# Swaps in a nanobody against a DUF5606 protein

The target was a DUF5606 domain-containing protein from Bacteroidota.

Target sequence: MSLEKVLAISGKPGLYELLVQTRTGFIAESLADGKKSTVGLRNNVSLLSEISIYTYNEEVKLFEVFRNIAAKENNGEAISHKEDNPTLVAYFREVLPEFDEERVYVSDIKKVLNWYNIIQRRGLIAEAFSATATETEAK

Starting nanobody, numbered sequentially: QVQLVESGGGLVQAGDSLRLSCAASGRSFSQLDMGWFRQAPGKERERVASIAVEEGEIDYADSVKGRFTISRDNAKRTLYLQMNTLKPEDTAVYYCAARLMMKPFYWGQGTQVTVSS

Here is the predicted structure of the unmutated complex.
């Protein structure tokens, strides 16, 4: 599965894989349970590959944030998105120190962590974002 | 595709209350993360309060905690900011902001709040 086909759909929990694009919408498969559903053109849909996170400088692609988490966690899970807000904010500061704390909501941080963990539990982090953990031993 | 119109600003005395309203037009009101920002003359725009779609998660700037309350009414497609115990340092243009999940913010035109001592 290519992460370039992974979607978030407003109003629907979790992540989806785009399977077939049609004239009236598309068919998506849930990463959680594998169930297929039809999604209309009026739904608010975001490809994860196109999402950016605000920083005080330039926006950073979500997948670069995932790469940072993967490096920090040695391709393991991030902290739970259910942690309290101060814990989530402190964690995100370690992952992306320049993030714009005025425009990045804690709910955004929760989404990023939940999505990372969904993808990680599918075994896709090492394949896609493999941290250079083996290269760090050179020090 | 989202239009935001603020109202309820004005000139008040320190200690007074005001209630700001933000009417949203366009589709998907219930899917919008929303918030209030303010900009005083010569300062950067700062977040005052936010309300997220999931579970109605609410956050406040420290300077307004306990004095301001954000709320939304999905049926009326309106975001509110109840501002109590106003101080001269609350003087600013207040902006309503909204976005769909992880997308750029839409902004209202702003409403002036002036608090005299």
């Amino acid at each position: 599965m290519s992460l370039e086909k992974v979607l978030a759909i407003s109003g629907k929990p979790g992540l989806y894989e785009l399977l077939v694009q049609t004239r009236t919408g598309f068919i998506a498969e849930s990463l959680a349970d594998g169930k297929k559903s039809t999604v209309g053109l009026r739904n608010n849909v975001s490809l994860l590959s196109e999402i950016s996170i605000y920083t005080y400088n330039e926006e950073v692609k979500l997948f670069e944030v995932f790469r940072n988490i993967a490096a920090k966690e040695n391709n393991g899970e991030a902290i739970s998105h259910k942690e309290d807000n101060p814990t989530l904010v402190a964690y995100f500061r370690e992952v992306l120190p320049e993030f714009d704390e005025e425009r990045v909501y804690v709910s955004d941080i929760k989404k990023v962590l939940n999505w990372y963990n969904i993808i990680q539990r599918r075994g896709l982090i090492a394949e896609a974002f493999s941290a250079t953990a083996t290269e760090t031993e050179a020090k | 595709q989202v239009q935001l119109v603020e109202s309820g600003g004005g000139l008040v005395q320190a200690g007074d209350s005001l209630r700001l309203s933000c009417a949203a037009s366009g589709r998907s009101f219930s899917q919008l993360d929303m918030g209030w920002f303010r900009q005083a003359p010569g300062k950067e725009r700062e977040r005052v309060a936010s309300i997220a779609v999931e579970e109605g998660e609410i956050d406040y700037a420290d300077s307004v905690k306990g004095r301001f309350t954000i709320s939304r009414d999905n049926a009326k497609r309106t975001l509110y900011l109840q501002m109590n115990t106003l101080k001269p340092e609350d003087t600013a243009v207040y902006y309503c902001a909204a976005r769909l999940m992880m997308k750029p913010f839409y902004w209202g035109q702003g409403t002036q709040v002036t608090v005299s001592s």

Every structure and binding outcome here came from prediction rather than measurement.

## Trial 1: D33E and E57R

The binder's Asp33, in CDR1, sat near the like-charged target Asp108, while Glu57 in CDR2 formed a salt bridge with target Lys110. Swapping them for glutamate and arginine gave a predicted loss, and the starting design remained the baseline. No reliable pose emerged. Arginine may have repelled Lys110, but neither swap was tested alone.

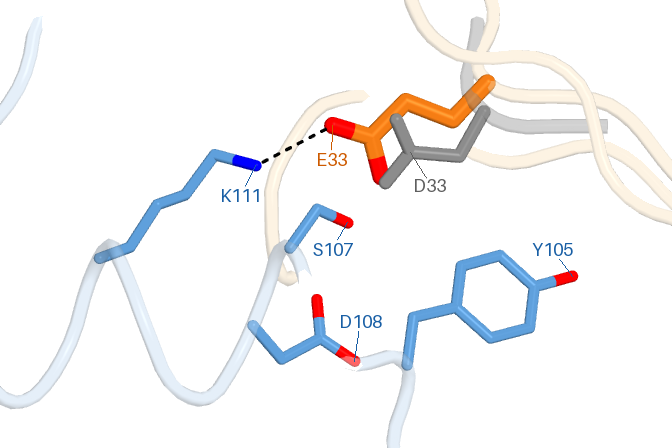
D33E, with the old side chain gray, the new one orange, and target Tyr105, Ser107, Asp108 and Lys111 blue. Here and below, any dashes link polar atoms that lie close in one sampled model; the text counts only contacts that most of the models share.

## Trial 2: M102Y

Met102 in the binder's CDR3 nestled among target Ile51, Asp108, Lys111 and Trp115. Tyrosine here underperformed badly in silico and was dropped. The binder could not be placed confidently; perhaps this partly hydrophobic site could not accommodate a ring tipped with a polar hydroxyl.

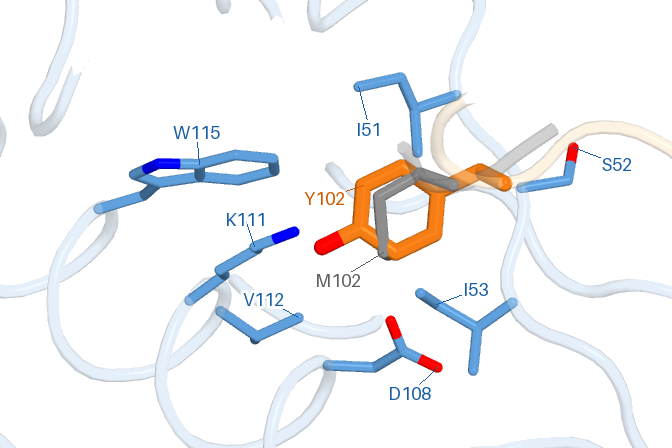
M102Y among target Ile51, Ile53, Asp108, Lys111 and Trp115.

## Trial 3: R99W

The binder's Arg99, also in CDR3, lay against target Tyr105 and paired with Asp108. Tryptophan was predicted to impair binding severely, so arginine stayed. No dependable complex resulted, plausibly because a bulky, neutral ring could not replace the salt bridge.

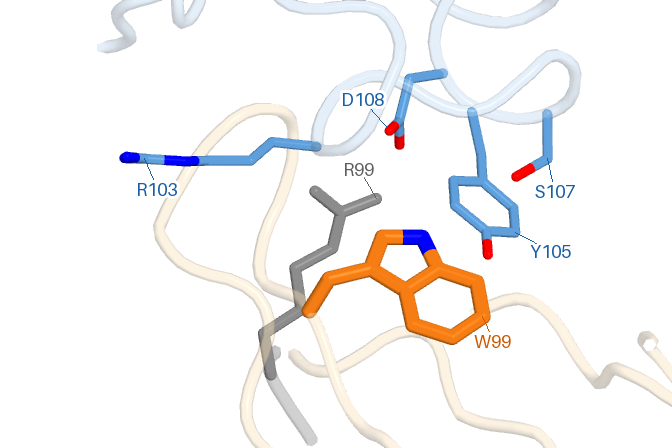
R99W near target Arg103, Tyr105 and Asp108.

## Trial 4: P104R

Pro104 in CDR3 only grazed target Tyr54. Arginine brought a predicted gain and entered the baseline. It formed a salt bridge with target Glu59, suggesting that a long, positive side chain reached a partner unavailable to proline.

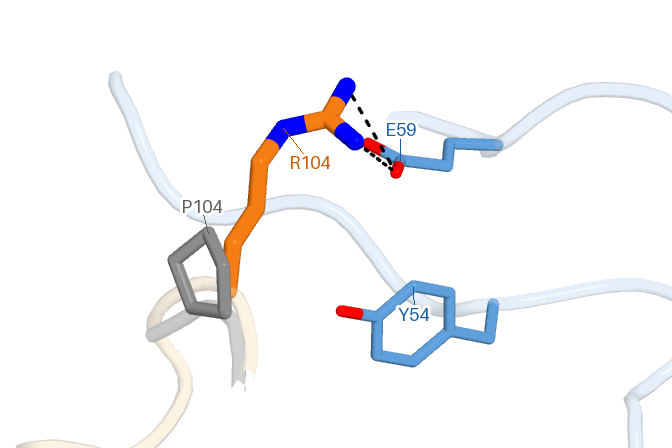
P104R with target Tyr54 and Glu59.

## Trial 5: R99Y

Tyrosine replaced the binder's Arg99, which still paired with target Asp108. A large predicted loss ruled the swap out. As with tryptophan, the pose was uncertain, and the missing positive charge was a likely cause.

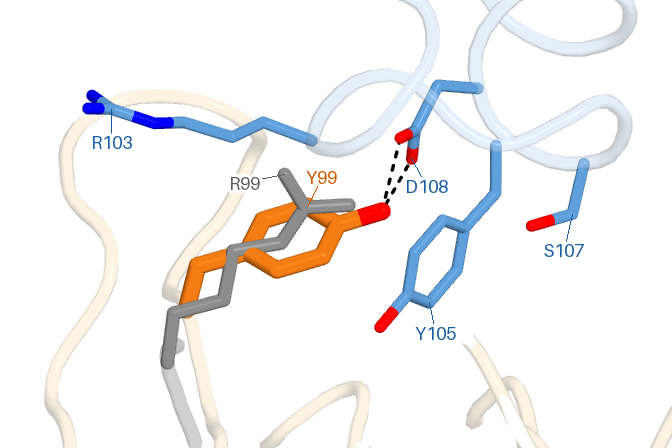
R99Y beside target Arg103, Tyr105 and Asp108.

## Trial 6: R104Y

The binder's Arg104, the partner of target Glu59, became tyrosine. This variant greatly underperformed the baseline in silico and was discarded. It had no trustworthy pose, but the result fitted the idea that charge mattered more here than size.

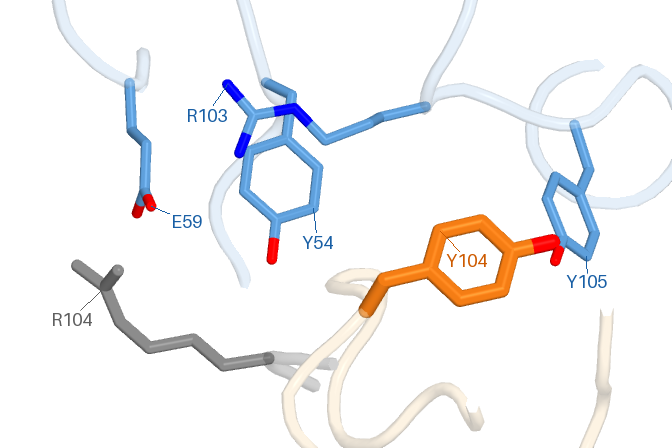
R104Y laid onto the earlier design's pose, with target Tyr54 and Glu59.

## Trial 7: F105Y

Phe105 in CDR3 rested against target Tyr54, Arg103 and Tyr105, with a backbone hydrogen bond to Tyr54. A swap to tyrosine left predicted binding about the same, and phenylalanine was retained. The new residue kept those contacts and hydrogen-bonded to the backbone of target Arg103. That bond may only have repaid the cost of taking the hydroxyl out of water.

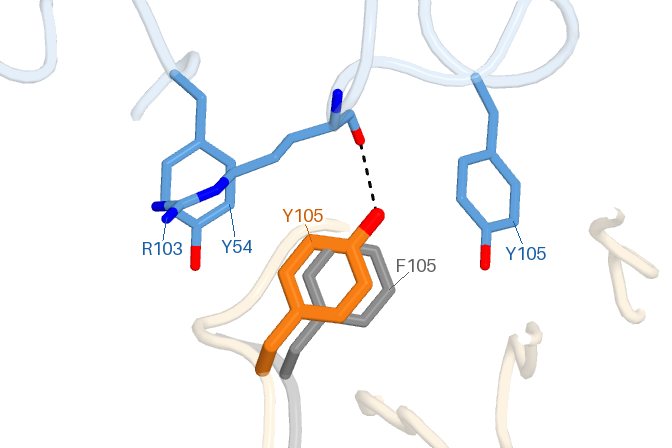
F105Y against target Tyr54, Arg103 and Tyr105.

## Trial 8: Q31Y and M101Y

Tyrosines replaced Gln31 in CDR1, which brushed target Asn44, and Met101 in CDR3, which contacted target Ala8, Lys111 and Trp115. The pair was predicted to impair binding and was not kept.

The binder's Tyr31 met target Ser10, and its Ser28 gained a hydrogen bond to target Asn44. Tyr101 kept methionine's partners and added packing and hydrogen bonds at target Ile9 and Ser10, bonding to their backbone. These richer contacts did not explain the loss.

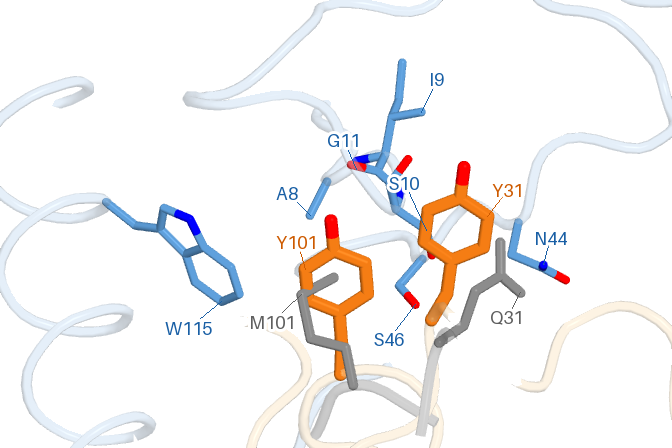
M101Y and Q31Y with target Ala8, Ile9, Ser10, Asn44 and Trp115.

## Trial 9: A52S and F105L

Ala52 in CDR2, scarcely touching target Ser107, became serine. The binder's Phe105, set against target Tyr54, Arg103 and Tyr105, became leucine. The result was a predicted loss, leaving the baseline unchanged.

Of those three partners, leucine held only Tyr54. The binder's Met34 also lost its backbone hydrogen bond to target Tyr105, although new contacts included a salt bridge from binder Asp33 to target Lys111. Losing the broad aromatic face may have hurt, but serine's share was unknown.

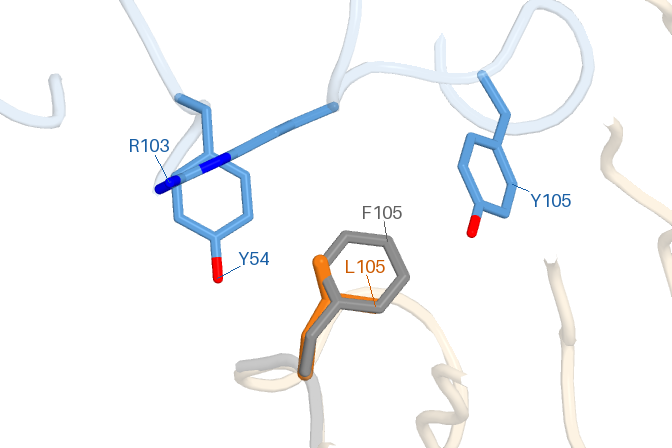
F105L beside target Tyr54, Arg103 and Tyr105.

## Trial 10: S50I

Ser50 in CDR2 lay against target Tyr105. The isoleucine variant outperformed the baseline in silico and replaced it, carrying Arg104 along.

Ile50 contacted the same ring, probably offering it more nonpolar surface. The binder's Arg99 also settled against that tyrosine, and Gln31 bonded to the backbone of target Asn44. Meanwhile, binder Met34 lost its bond to target Tyr105, and framework Arg47 let go of target Glu102.

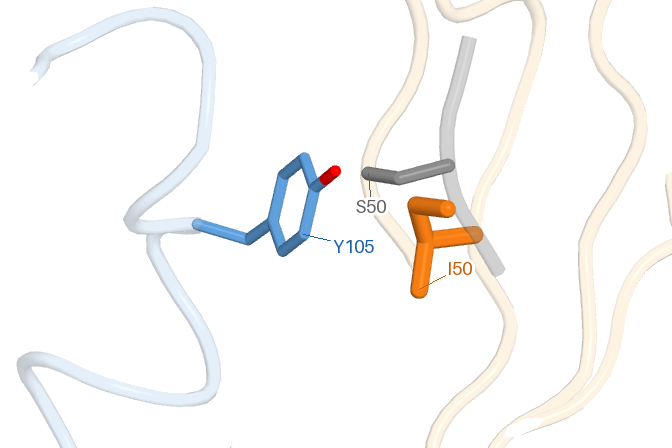
S50I next to target Tyr105.

## Trial 11: I50T

Threonine replaced the binder's Ile50 against target Tyr105. It was predicted to impair binding greatly, so isoleucine stayed. Threonine still touched the ring, while binder Gln31 lost its bond to target Asn44. A shorter, more polar side chain probably covered the tyrosine less well.

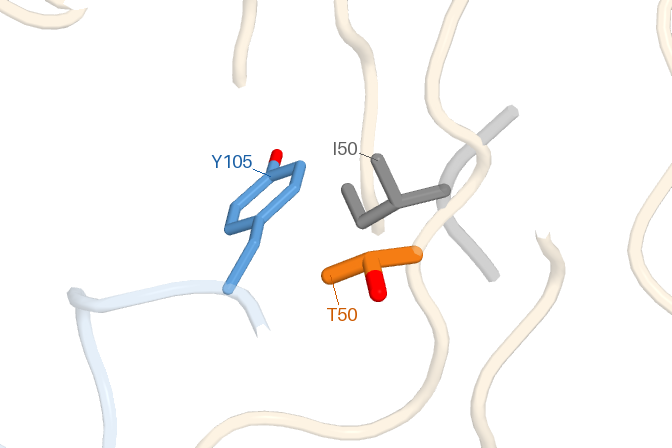
I50T next to target Tyr105.

## Trial 12: A52H and M101T

The binder's Ala52, at the edge of target Ser107, became histidine, while its Met101, against target Ala8, Lys111 and Trp115, became threonine. A large predicted loss followed, and both swaps were dropped.

His52 hydrogen-bonded to target Ser107 and Lys111, but Thr101 fell short of Ala8, and binder Arg99 came away from target Tyr105. Lost packing may have outweighed the new bonds, though neither swap could be blamed alone.

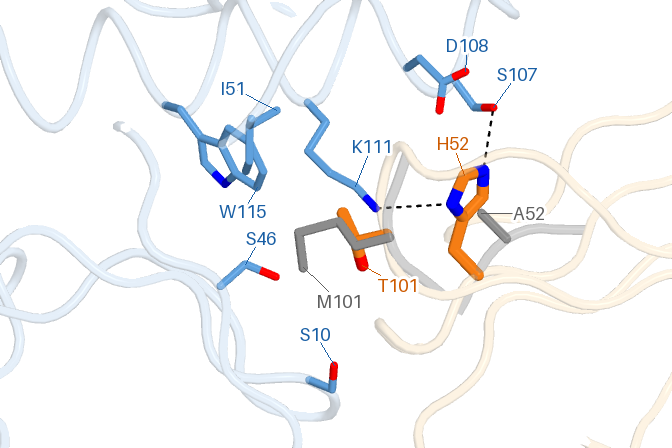
M101T and A52H with target Ser107, Lys111 and Trp115.

## Trial 13: D59Y

Asp59 in CDR2 made only glancing contact with target Tyr105 and Val106. Tyrosine underperformed by a wide margin in silico and was rejected. It found no stable partner, while binder Gln31 lost its bond to target Asn44 and binder Arg47 left target Tyr105. The harm may therefore have been indirect.

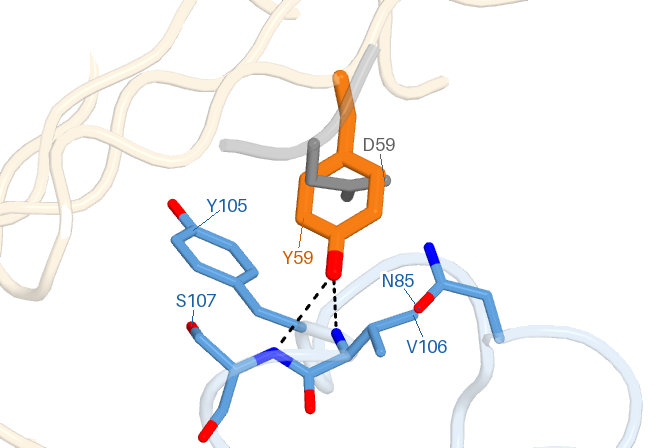
D59Y near target Asn85, Tyr105 and Val106.

## Trial 14: V53A

Val53 in CDR2 skimmed target Ser10 and Gly11. Trimming it to alanine produced a predicted loss, and valine remained. Ala53 made no lasting contact, although binder Glu54 now met target Gly11. Valine may have supplied a little packing or helped shape the loop.

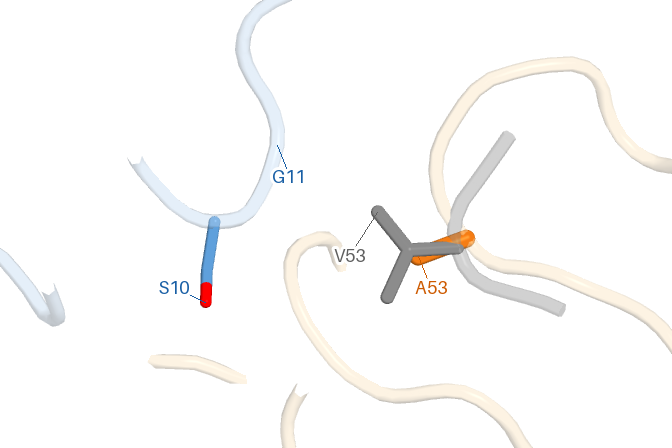
V53A beside target Ser10 and Gly11.

## Trial 15: Q31S and A52T

The binder's Gln31 lay against target Asn44, bonded to that residue's backbone, and used its own backbone to bond to target Ser10. It became serine, while binder Ala52, just reaching target Ser107, became threonine. Together they underperformed in silico, so the baseline stood.

Ser31 still bonded to both partners, and Thr52 hardly engaged the target. Binder Met101 gained packing, but the salt bridge from binder Glu54 to target Lys111 disappeared, as did binder Arg99's contact with target Tyr105. Those losses may have mattered, whichever swap caused them.

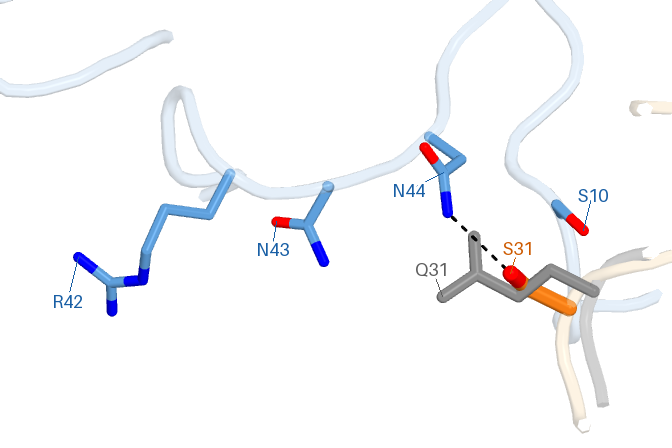
Q31S with target Ser10, Arg42 and Asn44.

## Trial 16: R99G

Glycine replaced the binder's Arg99, which leaned on target Tyr105 and paired with Asp108. The predicted loss was large, and arginine was kept. No convincing pose was found. Since both large and tiny neutral residues had failed here, the charge pair seemed the likeliest requirement.

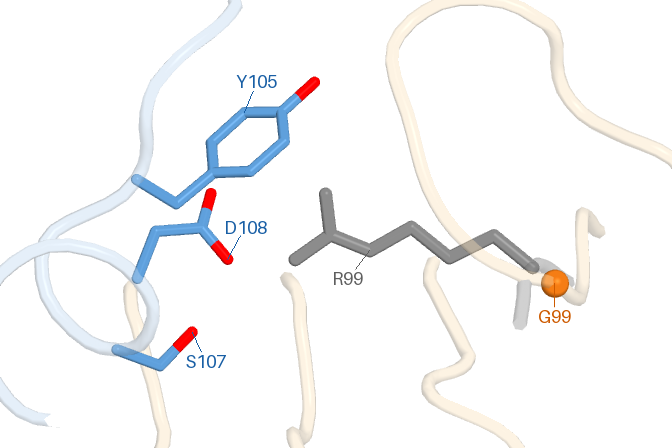
R99G laid onto the earlier design's pose, with target Tyr105, Ser107 and Asp108.

## Trial 17: I50K and M102F

The binder's Ile50, against target Tyr105, became lysine. Its Met102, among target Ile51, Asp108, Lys111 and Trp115, became phenylalanine. The pair was predicted to improve binding and joined the baseline.

Lys50 kept the tyrosine contact, lay along target Glu102, and hydrogen-bonded to the backbones of target Glu102 and Val104. Phe102 retained methionine's partners and added target Ile53. The pose shifted, restoring backbone bonds from binder Met34 and Arg47 while drawing Gln31 away from target Asn44.

Lysine's hydrocarbon stem plausibly stood in for isoleucine while its tip reached backbone carbonyls. Phenylalanine may have fitted where tyrosine had not because it lacked the hydroxyl. However, the baselines differed, and neither swap was isolated.

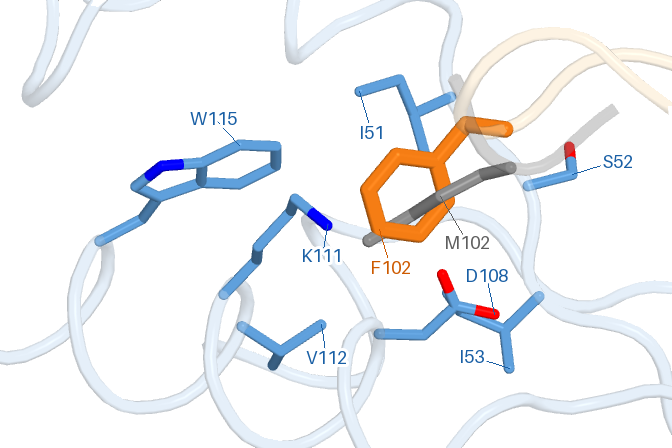
M102F among target Ile51, Ile53, Asp108, Lys111 and Trp115.

## The resulting design

The best design came from trial 17. It differed from the start by S50K, M102F and P104R, and far outperformed it in silico, with a confidently modelled interface.

Final sequence: QVQLVESGGGLVQAGDSLRLSCAASGRSFSQLDMGWFRQAPGKERERVAKIAVEEGEIDYADSVKGRFTISRDNAKRTLYLQMNTLKPEDTAVYYCAARLMFKRFYWGQGTQVTVSS

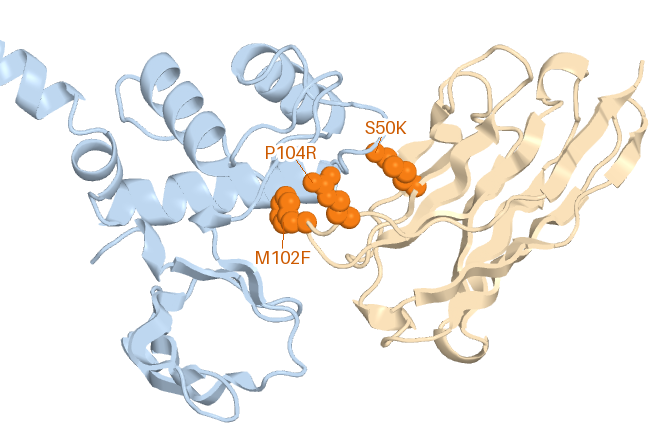
The final complex, with the target pale blue, the binder pale orange, and side chains changed from the start as orange spheres.

## What this target wanted from a binder

The predictions favored a CDR3 that combined positive charge with hydrophobic packing. Arginines at binder positions 99 and 104 paired with target Asp108 and Glu59. Met101 and Phe102 covered the patch around target Trp115, while position 105 did about equally well with phenylalanine or tyrosine against target Tyr54, Arg103 and Tyr105.

In CDR2, they favored a substantial hydrocarbon portion at position 50 against target Tyr105, supplied by isoleucine or, alongside Phe102, lysine. The best design also kept Val53, and its Glu54 and Glu57 paired with target Lys111 and Lys110.

The predictions argued against neutral replacements for either CDR3 arginine, tyrosine at binder positions 59 or 102, and small polar residues at 50. Extra hydrogen bonds alone were a poor guide to predicted binding.